Nanobody variants against a tetratricopeptide repeat protein

The target, a tetratricopeptide repeat protein: MKTDPNNDIVKLCAQGMNLEGEGKNEEALKLFQQAWNLATNAKEKFIAAHYVARQQKNVSDKLKWDETALNLALEINEDDIKGTYPSLYLNIGKCYEDLNDLDKAKKHYQLALSYTGFLSNDGYGEMIKSGIENGINRVTE

The starting nanobody: QLQLVESGGGLVQAGGSMRLSCAASRNIINYVSGWHRQAPGKQRELVAKIYEGSPNYADSVKGRFTISRDNTKNTVYLQMNSLKVEDTAVYYCAAINPFLNLDYWGQGTQVTVSS

Predicted starting complex, target first:
Amino acid sequence: MKTDPNNDIVKLCAQGMNLEGEGKNEEALKLFQQAWNLATNAKEKFIAAHYVARQQKNVSDKLKWDETALNLALEINEDDIKGTYPSLYLNIGKCYEDLNDLDKAKKHYQLALSYTGFLSNDGYGEMIKSGIENGINRVTE
Amino acid sequence: QLQLVESGGGLVQAGGSMRLSCAASRNIINYVSGWHRQAPGKQRELVAKIYEGSPNYADSVKGRFTISRDNTKNTVYLQMNSLKVEDTAVYYCAAINPFLNLDYWGQGTQVTVSS
């Protein structure tokens, strides 16, 4: 996904991501929620929803935010948006697994797997792919 | 805003070693951290990148270069051993937001390997 570093929503989410790395999750969530409240288009809403979902402690709330992010991503017509699909489907699959809906969990993990070809060839892409494979193994046994 | 500042470059003889450092203005644990280089008249190329202790290297530097990250100092290192004249380039530190694929770059540091 091609992203403008000067966009205010992107800046808020980048700041929140830095706070996550410092262990300041409550402060990060405040910035992510602010980004959601300020977002004015599908791309901005997509970015904000993804980051808000990362900080949800209640699984049902997390699932709602993750599904919101996915639905927005599917409406965005950009060439490289599919690079975000593996993590989006992985997150939803994990939510369904935690809610003990193993059929839906497996379905979403399999969708995530089908898009792994769009992942970067690095430690991040390896982490996402491993998470998907582990998720499939957990819900198939 | 994330800022990156490289240091440690300079002149070295072929076969020698050099360590580059990249200081980040904020915590970078959630970023893909990396080094790229650009030789005169060539396109910028990936040298090495690291995420959560999992490094990746360009084929041309495997076995000679090691990337590492010290999260307590917000610093990324590139240890370069067995340097060759073809390693001569400006070396750039990068940090990538992996979800947004958004890059932050340093100003670069010159590495010159003399025969």

The site combines a helical surface, including target M17, N18, G21, F46, I47 and H50, with the target stretch from D122 to M127. The binder's CDR1 lies near M17, CDR2 covers the D122 stretch, and CDR3 reaches F46 and the target's N-terminus. Numbering runs sequentially along each chain and follows no antibody scheme.

All structures and binding outcomes here are computed predictions, and none is measured. Each round compares one mutation with the parent, the best design so far.

Q: Which is predicted to bind more tightly, the L100W variant or the parent?

A: The parent, by far. In CDR3, L100 rests against target T3 and I47, and its backbone hydrogen-bonds to T3. With tryptophan, the binder cannot be placed reliably. The large ring may not fit the space that leucine occupies.

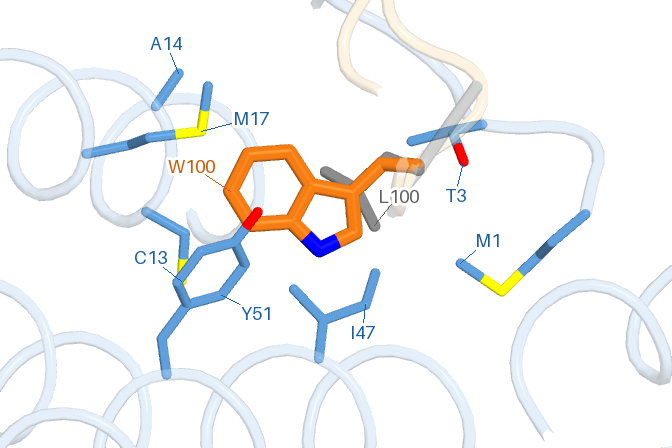
L100W laid onto the parent's pose near target T3, M17 and I47, with the old side chain gray, the new one orange and target residues blue. Dashes in these pictures mark polar contacts in a single prediction; the discussion ignores those that don't recur across predictions.

Q: Does S54R make the binder bind better?

A: Yes, predicted binding goes up, and this variant becomes the parent. Serine in this CDR2 position only grazes target G123 and E126. Arginine lies against both and reaches M127, while binder N56 gains a hydrogen bond to E126 and binder F99 meets target I47. Length probably helps, as may a positive charge beside acidic E126.

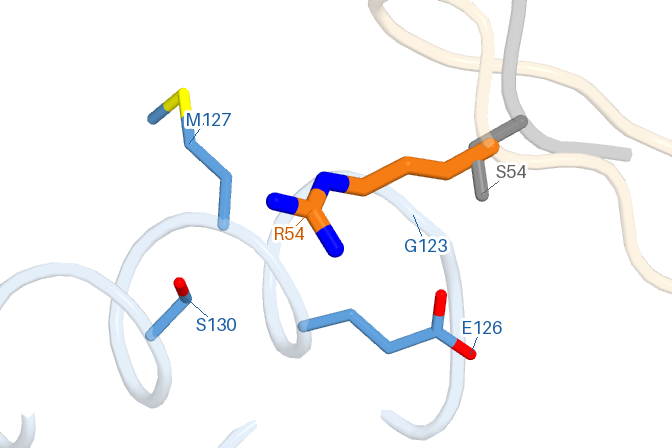
S54R with target G123, E126, M127 and S130.

Q: Is binding lost with Y51K?

A: Yes, predicted binding declines sharply, so the parent stays. The binder's Y51, in CDR2, sets its ring against target G123, Y124 and M127. The lysine variant yields no trustworthy pose. A flexible, charged chain is probably a poor cover for this largely nonpolar patch.

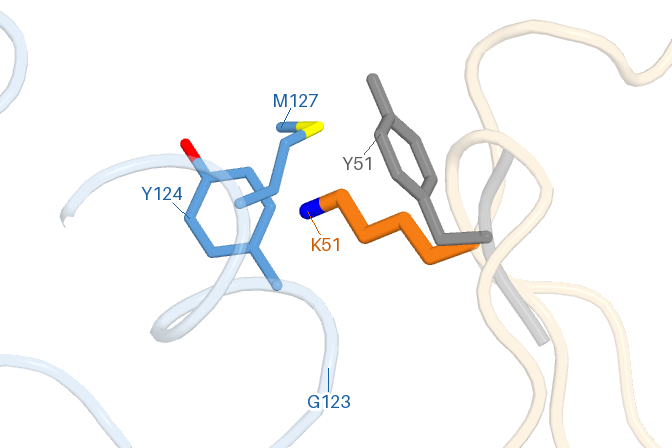
Y51K with target G123, Y124 and M127.

Q: Is R54Y predicted to strengthen or weaken binding?

A: To weaken it, and arginine stays. Tyrosine keeps the contacts with target G123, E126 and M127 and adds a hydrogen bond to S130. Some contacts form elsewhere, but binder I29 leaves target G21, P98 leaves target Y124, and N56 loses its bond to the G123 backbone. Those losses may outweigh the additions.

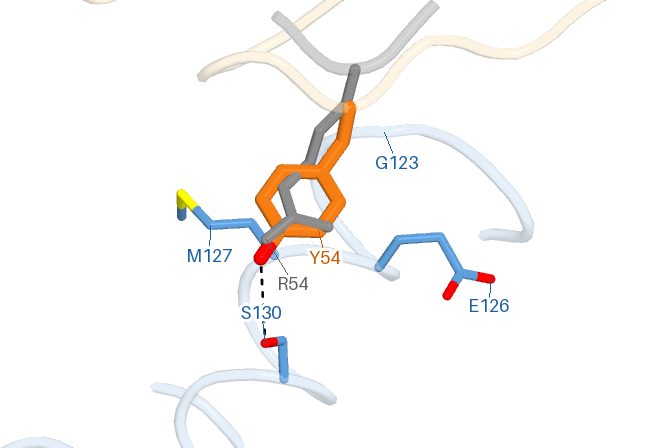
R54Y with target G123, E126, M127 and S130.

Q: Is K49R a gain, a loss or neutral for binding?

A: A large predicted loss, so lysine stays. In CDR2, K49 touches target D122, and arginine adds a salt bridge to that contact. However, binder R26 loses its salt bridge with target E22, and binder R54 leaves target E126. Accommodating the broader charged group may shift the rest of the interface.

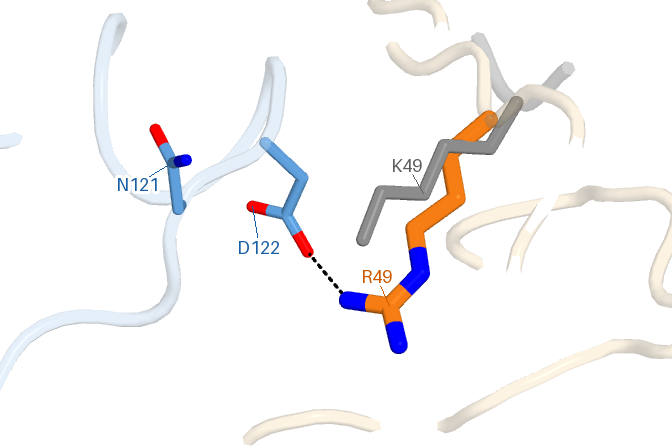
K49R with target N121 and D122.

Q: Would the F99M variant bind more weakly than the parent, or more strongly?

A: More weakly, by the prediction, and it is set aside. In CDR3, F99 nestles among target M1, F46, I47, H50, Y51 and T84. Methionine retains only F46, H50 and T84, and CDR1 contacts also rearrange. A broad, rigid ring seems to fill this pocket better than a slender hydrophobic chain.

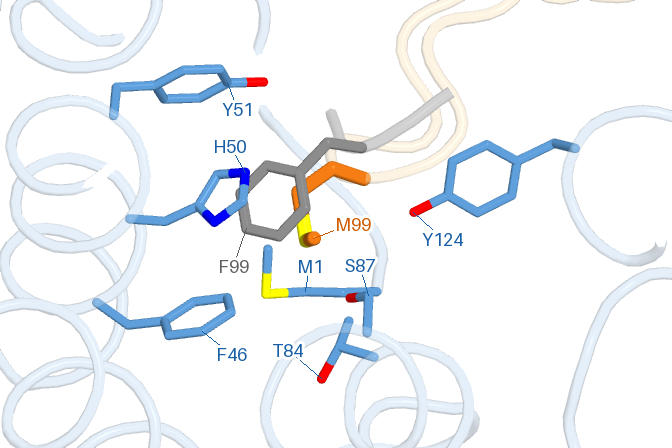
F99M with target residues including F46, H50, Y51 and T84.

Q: Between the N101G variant and the parent, which binds more tightly?

A: The variant is predicted to, and it becomes the parent. Asparagine at this CDR3 position just brushes target M1 and K2. Glycine makes a backbone-to-backbone hydrogen bond with M1, and neighbouring binder L100 gains one with target T3. Glycine's flexibility plausibly lets the two main chains line up.

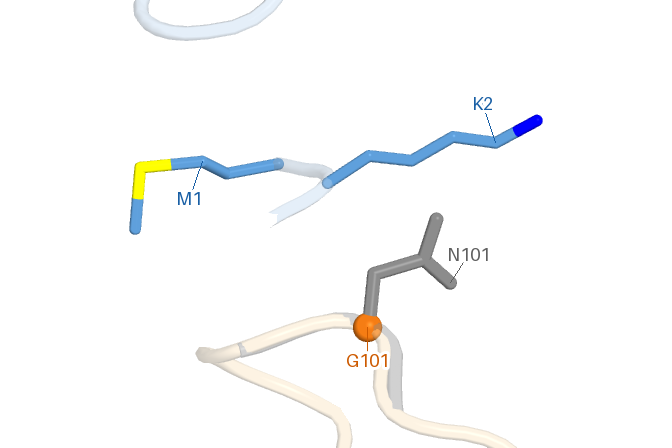
N101G with target M1 and K2.

Q: Does N56Y improve binding?

A: No, modelled binding is worse, and asparagine stays. In CDR2, N56 touches target D122 and hydrogen-bonds to E126 and the G123 backbone. Tyrosine trades these for contact with target N121, while binder K49 swaps its bond to N121 for a salt bridge with D122. The short amide seems better matched to these polar partners.

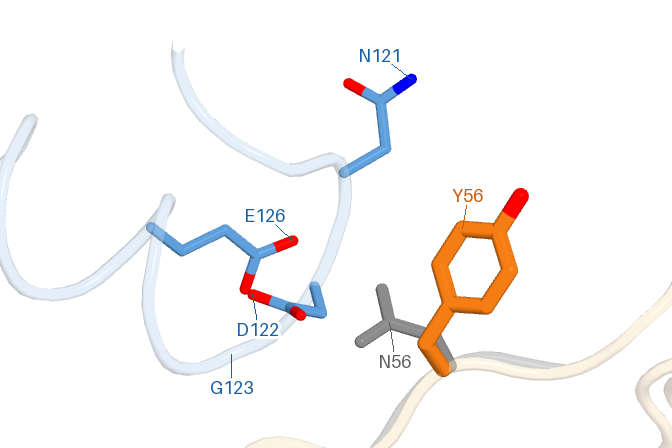
N56Y with target N121, D122, G123 and E126.

Q: Does Y51F cost any binding?

A: Yes, predicted binding declines, and tyrosine stays. Phenylalanine still meets target G123, Y124 and M127, though binder I29 loses target G21 and binder L100 loses target A14. The missing hydroxyl has no evident bond to the target, so the local contacts do not explain the decline.

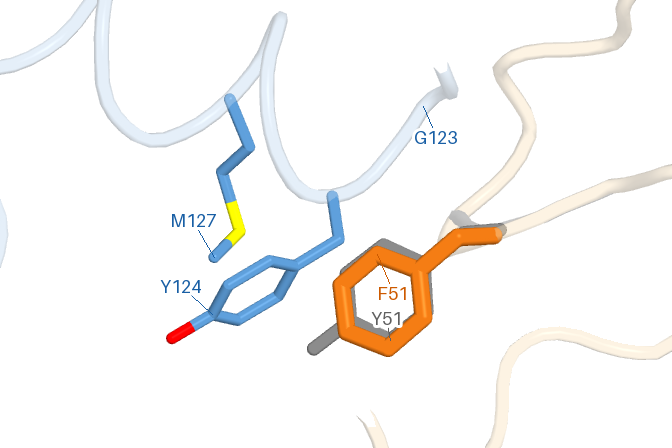
Y51F with target G123, Y124 and M127.

Q: Should we expect F99Q to strengthen or weaken binding?

A: It is predicted to weaken it greatly, so phenylalanine stays. Glutamine hydrogen-bonds to target Y51 but gives up the ring's packing throughout the pocket, and binder L100 loses target I47. A polar bond apparently cannot replace that hydrophobic contact, which fits the milder loss with methionine.

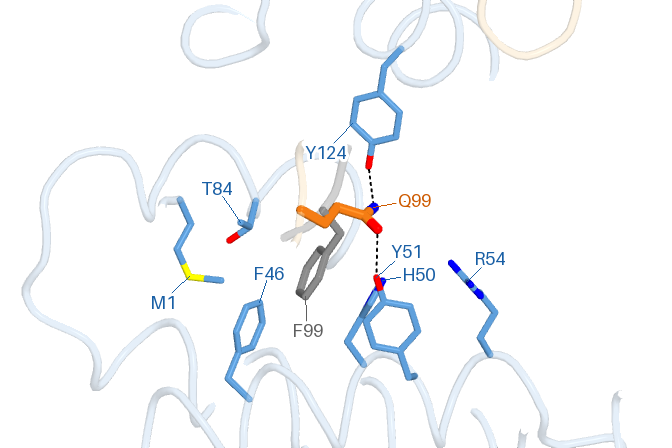
F99Q with target residues including F46, H50, Y51 and T84.

Q: How should we label Y51W: gain, loss or neutral?

A: A large loss in predicted binding, leaving the parent unchanged. Tryptophan meets target G123, Y124 and M127, just as tyrosine does. Yet binder R26, Y31 and R54 lose interactions with target E22, N18 and E126, respectively. The bigger ring may nudge the whole binder out of position.

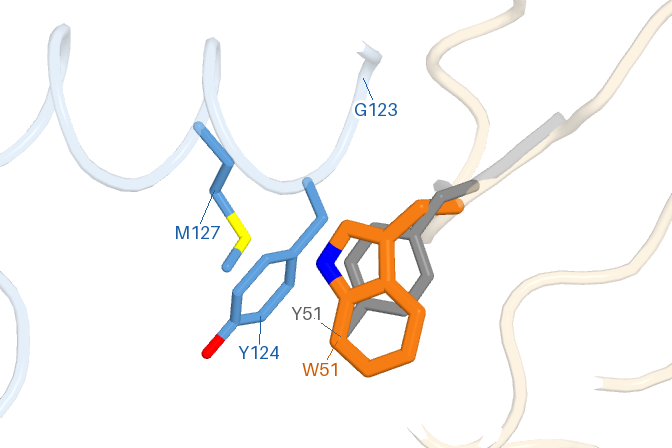
Y51W with target G123, Y124 and M127.

Q: Would I96R make binding weaker or stronger?

A: Much stronger, by the prediction, and this variant becomes the parent. Neither isoleucine nor arginine at this CDR3 position holds a steady contact with the target, so the contacts do not explain the gain. An effect on loop shape or long-range electrostatics is possible, but that is conjecture.

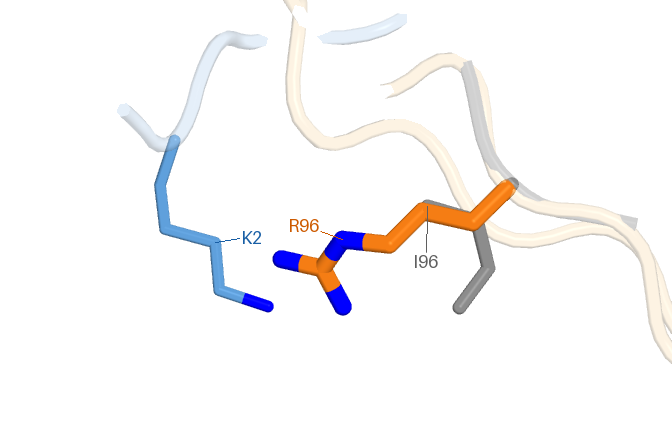
I96R with target K2.

Q: Which holds the target more tightly, the G101P variant or the parent?

A: The parent, by a wide predicted margin, and it stays. In this parent, G101 only grazes target M1, yet proline leaves the complex without a dependable pose. Proline restricts the backbone and lacks an amide hydrogen, so it may forbid a loop shape that glycine allows.

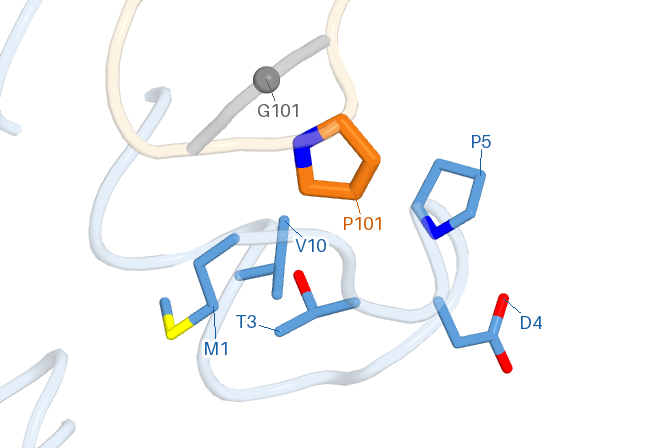
G101P with target M1, T3, D4, P5 and V10.

Q: Does Y51V give better binding?

A: No, computed binding is far worse, and tyrosine stays. Valine keeps target Y124 but loses G123 and M127, and binder R54 comes away from G123 and E126. New contacts elsewhere do not compensate. The short, branched side chain probably cannot span the patch.

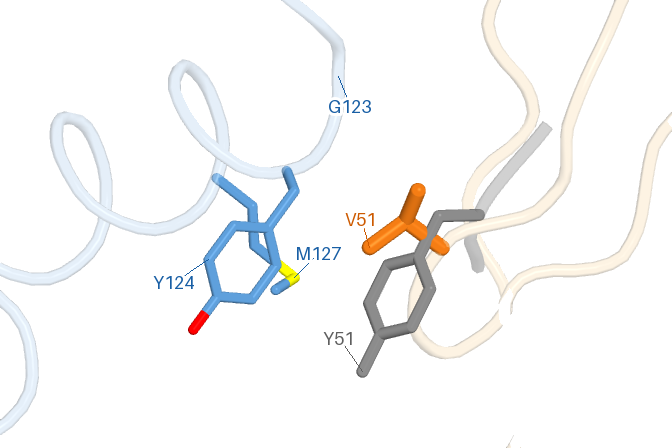
Y51V with target G123, Y124 and M127.

Q: Is binding lost with N97V?

A: No, predicted binding is about the same, and the parent is retained. Both side chains at this CDR3 position rest against target M17. Binder R54 loses target M127 and binder L100 loses target C13, at no clear cost. Compact size may matter more here than polarity.

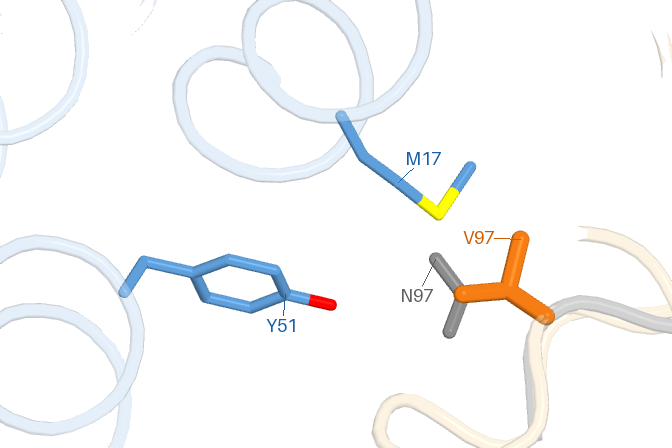
N97V with target M17 and Y51.

Q: Is Y31K expected to strengthen or weaken binding?

A: To weaken it greatly, so the mutation is dropped. In CDR1, Y31 lies against target M17 and hydrogen-bonds to N18. Lysine keeps a bond to N18 but loses M17, suggesting that the ring's contact with methionine is the important part.

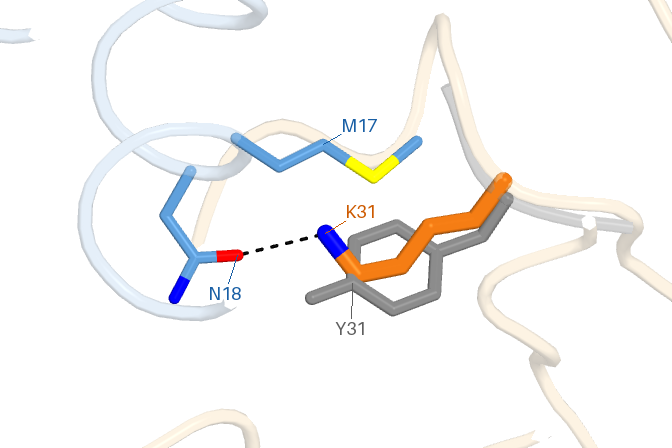
Y31K with target M17 and N18.

Q: With N101G and I96R now in the parent, is R54Y a gain, a loss or neutral?

A: A predicted loss again, and arginine stays. Tyrosine touches the same target G123, E126 and M127, and binder E52 gains contact with M127, so lost contacts cannot account for it. Removing the positive charge near E126 is a possible reason that fits both rounds.

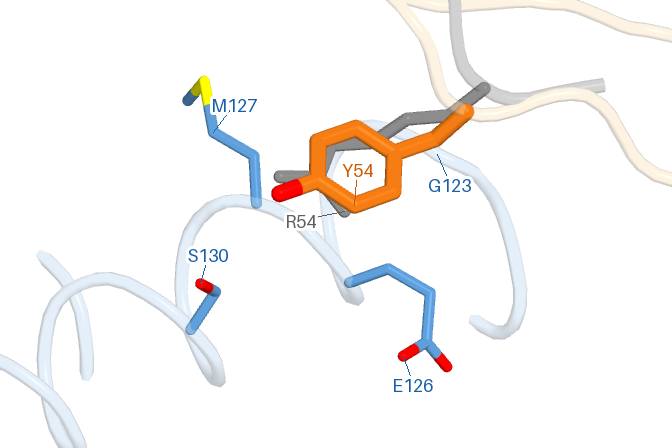
R54Y with target G123, E126, M127 and S130.

The highest-ranked design carries S54R, I96R and N101G: QLQLVESGGGLVQAGGSMRLSCAASRNIINYVSGWHRQAPGKQRELVAKIYEGRPNYADSVKGRFTISRDNTKNTVYLQMNSLKVEDTAVYYCAARNPFLGLDYWGQGTQVTVSS

It is predicted to bind far better than the start, with a confidently modelled interface.

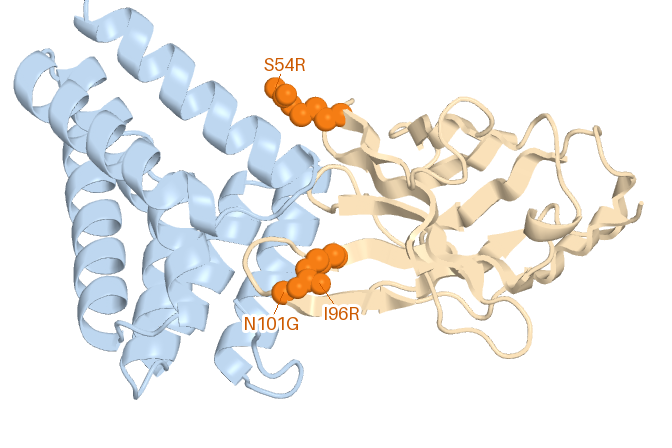
The whole final complex, with the target pale blue, the binder pale orange and the side chains that differ from the start as orange spheres.

What, then, does this target want from a binder? The predictions favor an aromatic side chain in each CDR: Y31 on target M17, Y51 across target G123, Y124 and M127, and F99 in the pocket around target F46 and H50. The fit is specific, since at binder position 51 even phenylalanine and tryptophan fall short of tyrosine.

Around those rings, they favor arginine at binder position 54 beside target E126, hydrogen-bonding asparagine at 56, and lysine over arginine at 49. In CDR3 they favor leucine at 100, flexible glycine at 101 beside the target's N-terminus, and arginine at 96, whose large benefit is unexplained. Position 97 accepts either asparagine or valine.

They argue against replacing the rings with charged, polar or aliphatic chains, adding bulk at 56 or 100, and putting proline at 101. They also favor judging the interface as a whole, because a variant can gain a hydrogen bond or salt bridge and still rank below its parent.